Engineer: What surface of the target does this nanobody cover?

Analyst: A mostly helical patch on an RNA-binding protein with a PAS domain, from Mycolicibacterium, where a tryptophan and several leucines lie among charged and polar side chains. The structures and binding changes we discuss are all computed, not measured.

Engineer: The target sequence is: MPDGDGPAVDEAGPPQMHVGWFRFFADDERWDWSPEAQPVDRERVTRLLDGQRTATQPFTARDRIVDERGEVHDVAVVGHPLSDDGKVVGTQGVYVHVAPADAIRQQSISAAVAEIAENRSAIEQAKGMLMLIYRLDADQAFDLLKWRSQETNTRLRNLAAQLTADVVAMDYGDTLPTRAQFDEILLTAHLRIPDTG

The starting nanobody is: EVQLVESGGGLVQPGGSLRLSCAASGGDSDLSKAGWFRQAPGKEREFVAAIFALIGLTAYADSVKGRFTISADNSKNTAYLQMNSLKPEDTAVYYCAKFTDGRYSDWGQGTLVTVSS

Where do they meet?

Analyst: Numbering runs sequentially along each chain, with no antibody scheme, so residues from 134 up are always the target's. The binder's CDR2 lies across the target's L136, L144, W147 and L187. K33 in CDR1 pairs with D143, while F99 and Y104 in CDR3 reach Q150 and E151.

Engineer: Do A50L and F52L, both in CDR2, leave predicted binding intact?

Analyst: No, they are predicted to impair it severely. A50 sits against the target's W147, and F52 against D143, L144 and W147. The variant has no reliable placement, so its contacts are unknown. Crowding at 50 or loss of the flat ring at 52 could be responsible.

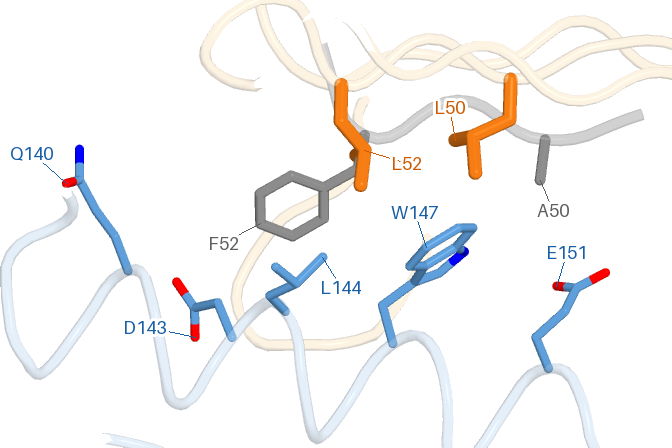
F52L and A50L near the target's D143, L144 and W147, with old side chains gray, new ones orange and target residues blue. These views use one predicted model apiece and draw its polar contacts as dashes; only those that persist from model to model count as bonds in the text.

Engineer: Suppose F52Y and G56D were present. Would this be modelled as a poorer binder?

Analyst: No, a better one by prediction, and it becomes the baseline. Y52 keeps the ring against L144 and W147 and adds a hydrogen bond to D143. D56 grazes R179, where glycine had no steady contact, while A50 and L57 lose their contacts with W147. The new hydroxyl is a plausible cause, but the mutations come together.

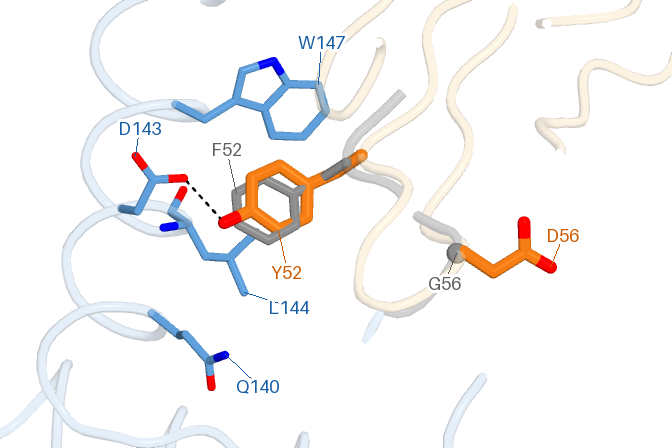
F52Y and G56D, with the target's Q140, D143, L144 and W147.

Engineer: Do Y52D, L57F and D101Y improve complementarity?

Analyst: No, modelled binding worsens greatly, with no dependable pose. Aspartate at 52 removes the ring and would put negative charge near the target's D143. Phenylalanine may be too bulky where L57 meets D183, L186 and L187. D101, in CDR3, has no steady contact to lose.

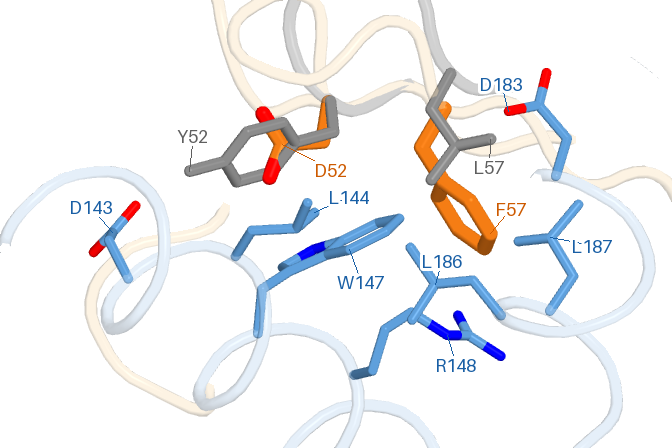
L57F and Y52D laid onto the baseline pose, near the target's D143, W147 and L187.

Engineer: Relative to the baseline, would I51V and F99V be expected to raise or lower predicted binding?

Analyst: They are predicted to lower it. I51 only brushes W147, whereas F99 rests against W147 and Q150. The new arrangement is uncertain, but valine is probably too short to replace that ring.

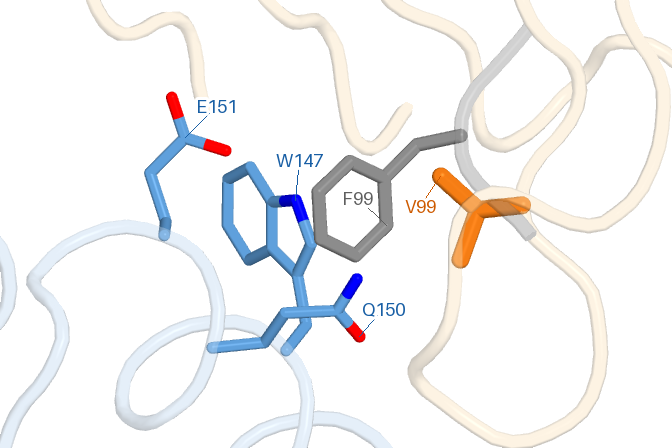
F99V beside the target's W147, Q150 and E151.

Engineer: Does computed binding survive K33R with D101L?

Analyst: No, the predicted loss is large. K33 forms a salt bridge with D143 and lies along W147. Arginine keeps the charge, but its broader tip may fit poorly, or replacing D101 may disturb CDR3. Without a trustworthy pose, neither idea can be checked.

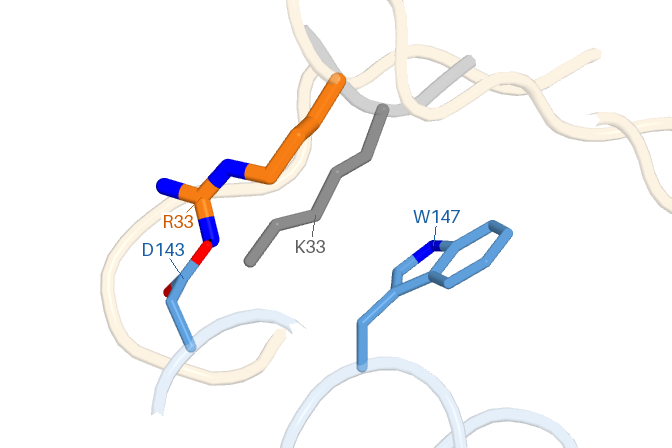
K33R beside the target's D143 and W147.

Engineer: Suppose the next step brings L57T and G102E. Is a poorer binder predicted?

Analyst: Yes, a far poorer one is expected, and its position on the target is unresolved. Threonine offers less hydrophobic surface to L186 and L187. G102 skims Q150, and glutamate there would add bulk and a charge that the neighboring E151 might repel.

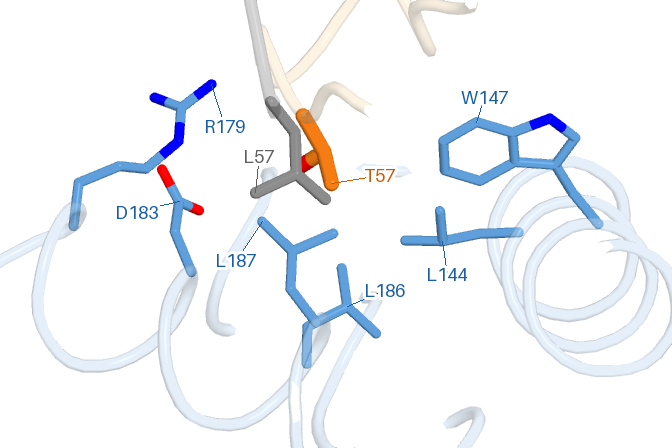
L57T near the target's D183, L186 and L187.

Engineer: Do I51L, L57F and D101F make a better fit?

Analyst: No, computed binding falls sharply, leaving no clear pose. Position 51 is marginal to the interface, but L57 lies directly against the target. This is another setback combining phenylalanine at 57 with an aromatic at 101, so either could be at fault.

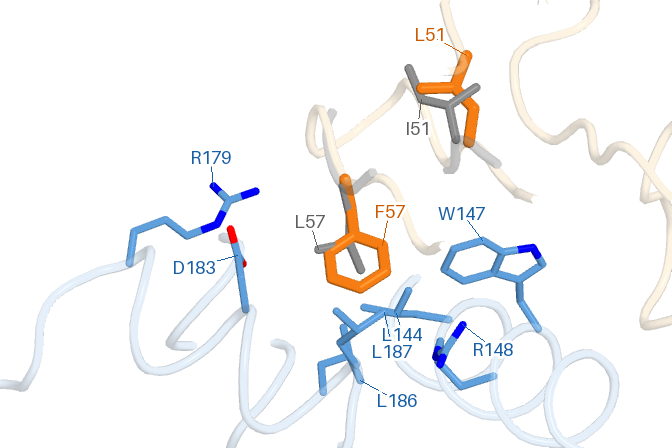
L57F and I51L, with the target's W147, D183, L186 and L187.

Engineer: Would K33T, Y52H and L57E be expected to raise binding or lower it?

Analyst: Lower it a great deal, by prediction. No convincing complex emerges. Threonine cannot keep K33's salt bridge to D143, histidine offers a smaller ring to L144 and W147, and glutamate would bring like charge toward D183. Any of these might contribute.

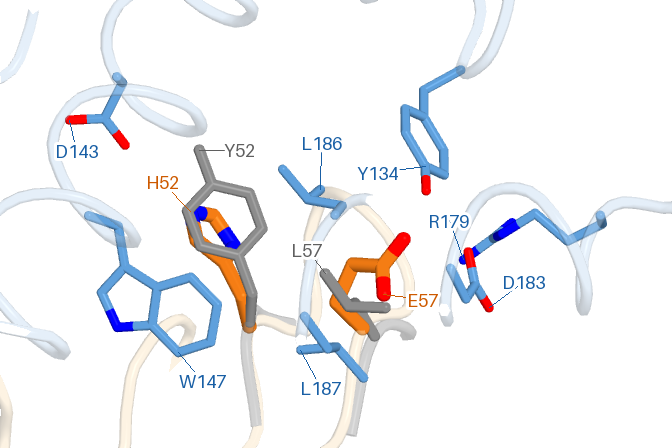
L57E and Y52H laid onto the baseline pose, near the target's D143, W147 and D183.

Engineer: Do S32D, I51L and T58S leave modelled binding intact?

Analyst: Yes, and they are predicted to improve it, so all three enter the baseline. Position 32, in CDR1, has no steady contact before or after. Position 51 still just reaches W147, and 58 just reaches L187. The contacts don't explain the gain, though it suggests I51L was not the main problem earlier.

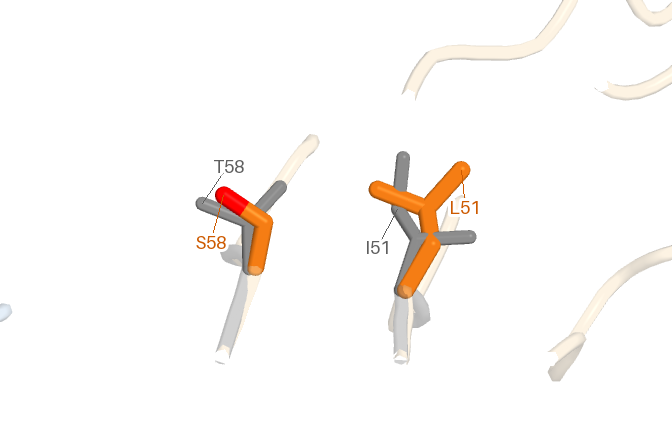
I51L and T58S, with the old binder laid onto the new pose and no target residue close enough to draw.

Engineer: If Y52F and D56Q were present, would it be expected to bind more poorly?

Analyst: Yes, much more poorly in the prediction, with no settled pose. In the baseline, Y52 hydrogen-bonds to D143 and to the backbone of L144, which phenylalanine cannot do. Glutamine also removes the negative charge near R179. Both positions that changed in the second step are altered again, so their roles remain entangled.

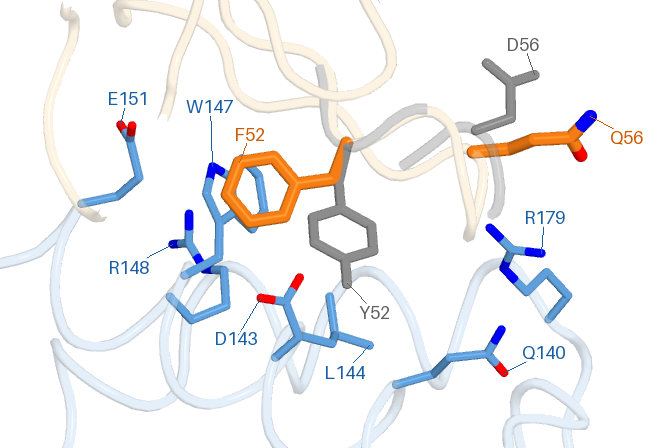
Y52F and D56Q laid onto the baseline pose, near the target's D143, L144, W147 and R179.

Engineer: Do Y52W and D56E improve complementarity?

Analyst: No, expected binding is far worse, and the placement is unreliable. Tryptophan stays aromatic but is larger and lacks the hydroxyl, while glutamate keeps the charge with a longer reach toward R179. I infer that exact shape matters at one or both positions.

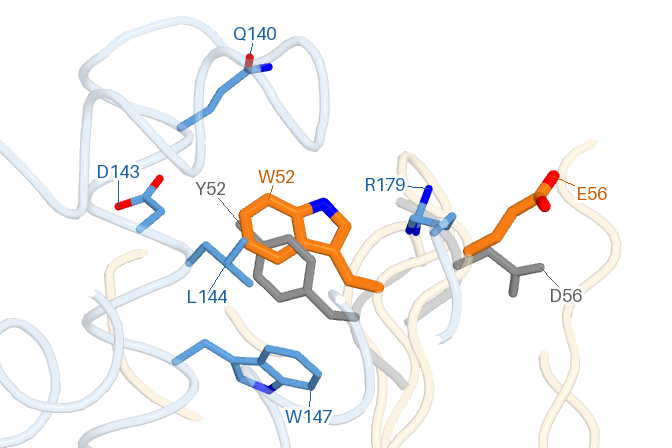
Y52W and D56E, with the target's D143, L144, W147 and R179.

Engineer: Which way would L51A, I55A and Y104H move predicted binding?

Analyst: Steeply down, most likely. I55 nestles against Y134, L136 and L144, and its backbone hydrogen-bonds to R179. Alanine could keep that bond but little of the hydrophobic contact. Histidine may not reach E151 as Y104's hydroxyl does, and trimming L51 might loosen CDR2. These are inferences, since the variant's pose is undetermined.

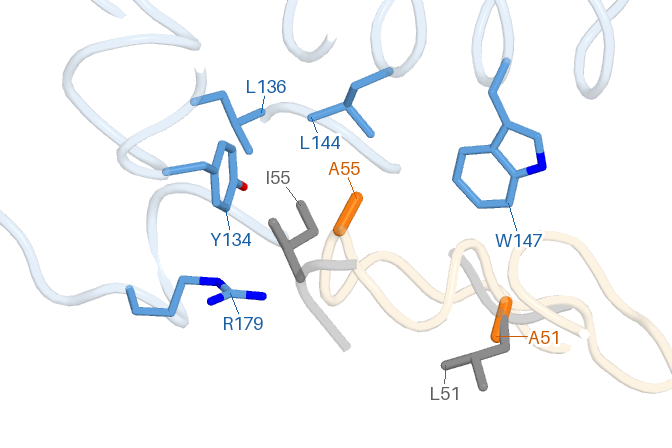
I55A and L51A laid onto the baseline pose, near the target's Y134, L136, L144 and W147.

Engineer: Is computed binding preserved with K33Y and G102I?

Analyst: No, it is predicted to suffer badly, and no credible pose remains. Tyrosine gives up the salt bridge to D143, and isoleucine adds a branched side chain where glycine passes close to Q150. Lost charge pairing, crowding or both could account for it.

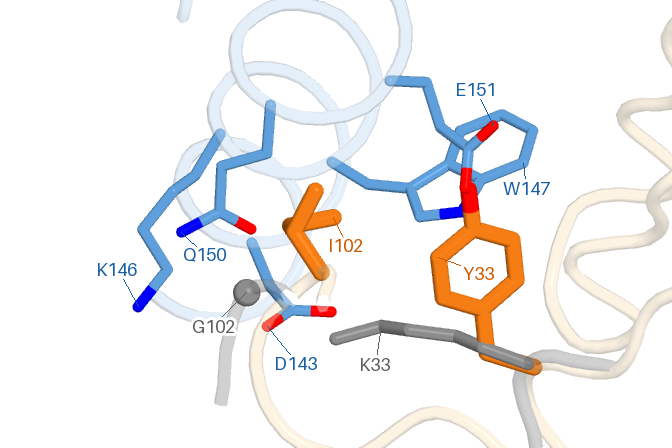
K33Y and G102I laid onto the baseline pose, near the target's D143, W147 and Q150.

Engineer: Suppose we had L31I and S58G. Would you expect a poorer binder?

Analyst: No, it is modelled as better, and this becomes the baseline. Neither residue at 31, in CDR1, holds a steady contact, and 58 remains at the fringe of L187. L57 even loses its contact with L186. The contacts offer no explanation, though glycine might let CDR2 settle differently.

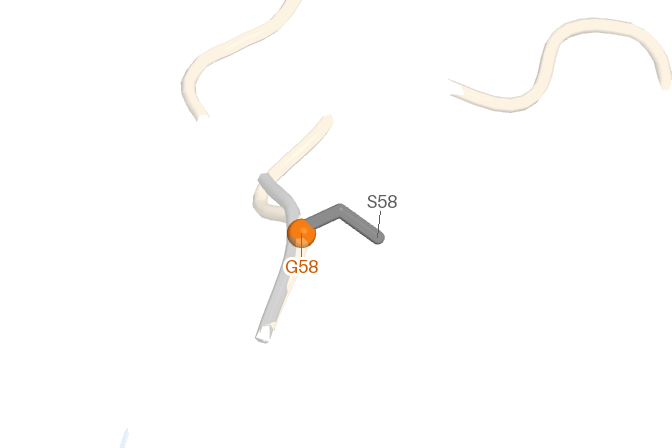
S58G, with no target residue close enough to draw.

Engineer: Do G58Q and G102P improve the fit?

Analyst: No, predicted binding worsens. Q58 and P102 only graze L187 and Q150, as the glycines do. Elsewhere, F99 loses contact with E151, while A50 gains W147, I55 gains L136 and L57 regains L186. Added contacts need not mean a better design, and the cost may lie in lost backbone freedom.

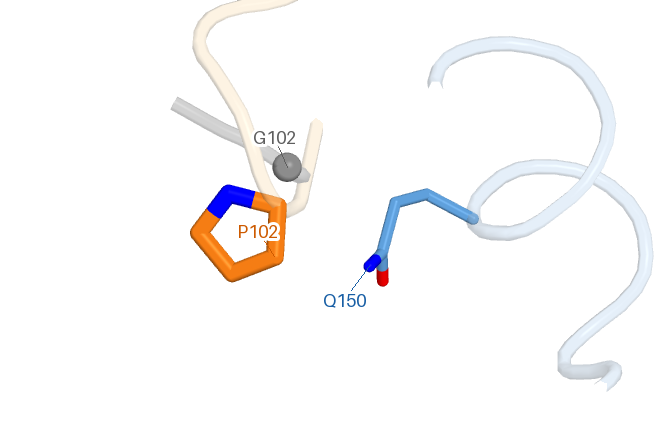
G102P beside the target's Q150.

Engineer: Which design is best overall?

Analyst: The baseline carrying L31I, S32D, I51L, F52Y, G56D and T58G: EVQLVESGGGLVQPGGSLRLSCAASGGDSDIDKAGWFRQAPGKEREFVAALYALIDLGAYADSVKGRFTISADNSKNTAYLQMNSLKPEDTAVYYCAKFTDGRYSDWGQGTLVTVSS

It is predicted to bind far better than the start, with moderate confidence in the modelled interface.

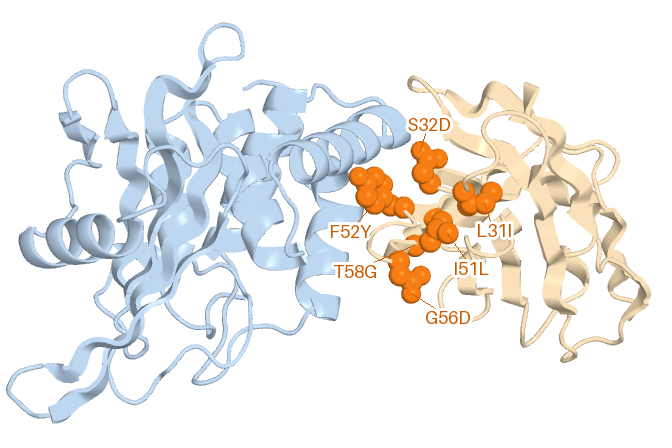
The final complex, with the target pale blue, the binder pale orange and side chains that differ from the start as orange spheres.

Engineer: So what does this target want from a binder?

Analyst: The predictions favor surrounding the target's W147 and pairing with the acidic residues nearby. On the binder, that means lysine at 33 for D143, tyrosine at 52 for both ring contact and hydrogen bonds, phenylalanine at 99 against W147, Q150 and E151, and tyrosine at 104 for E151. Aliphatic side chains cover the rest, with L54 against L136 and Q140, I55 against Y134 and L144, and L57 against D183 and L187. Framework K65 adds a salt bridge to E184.

At the edges, they favor aspartate at 56 and glycine at 58 and 102. They argue against shrinking the hydrophobic anchors, enlarging 52 or 57, replacing K33, adding acids that face D143 or D183, and making 101 hydrophobic. Every step combines mutations, so each single preference remains an inference.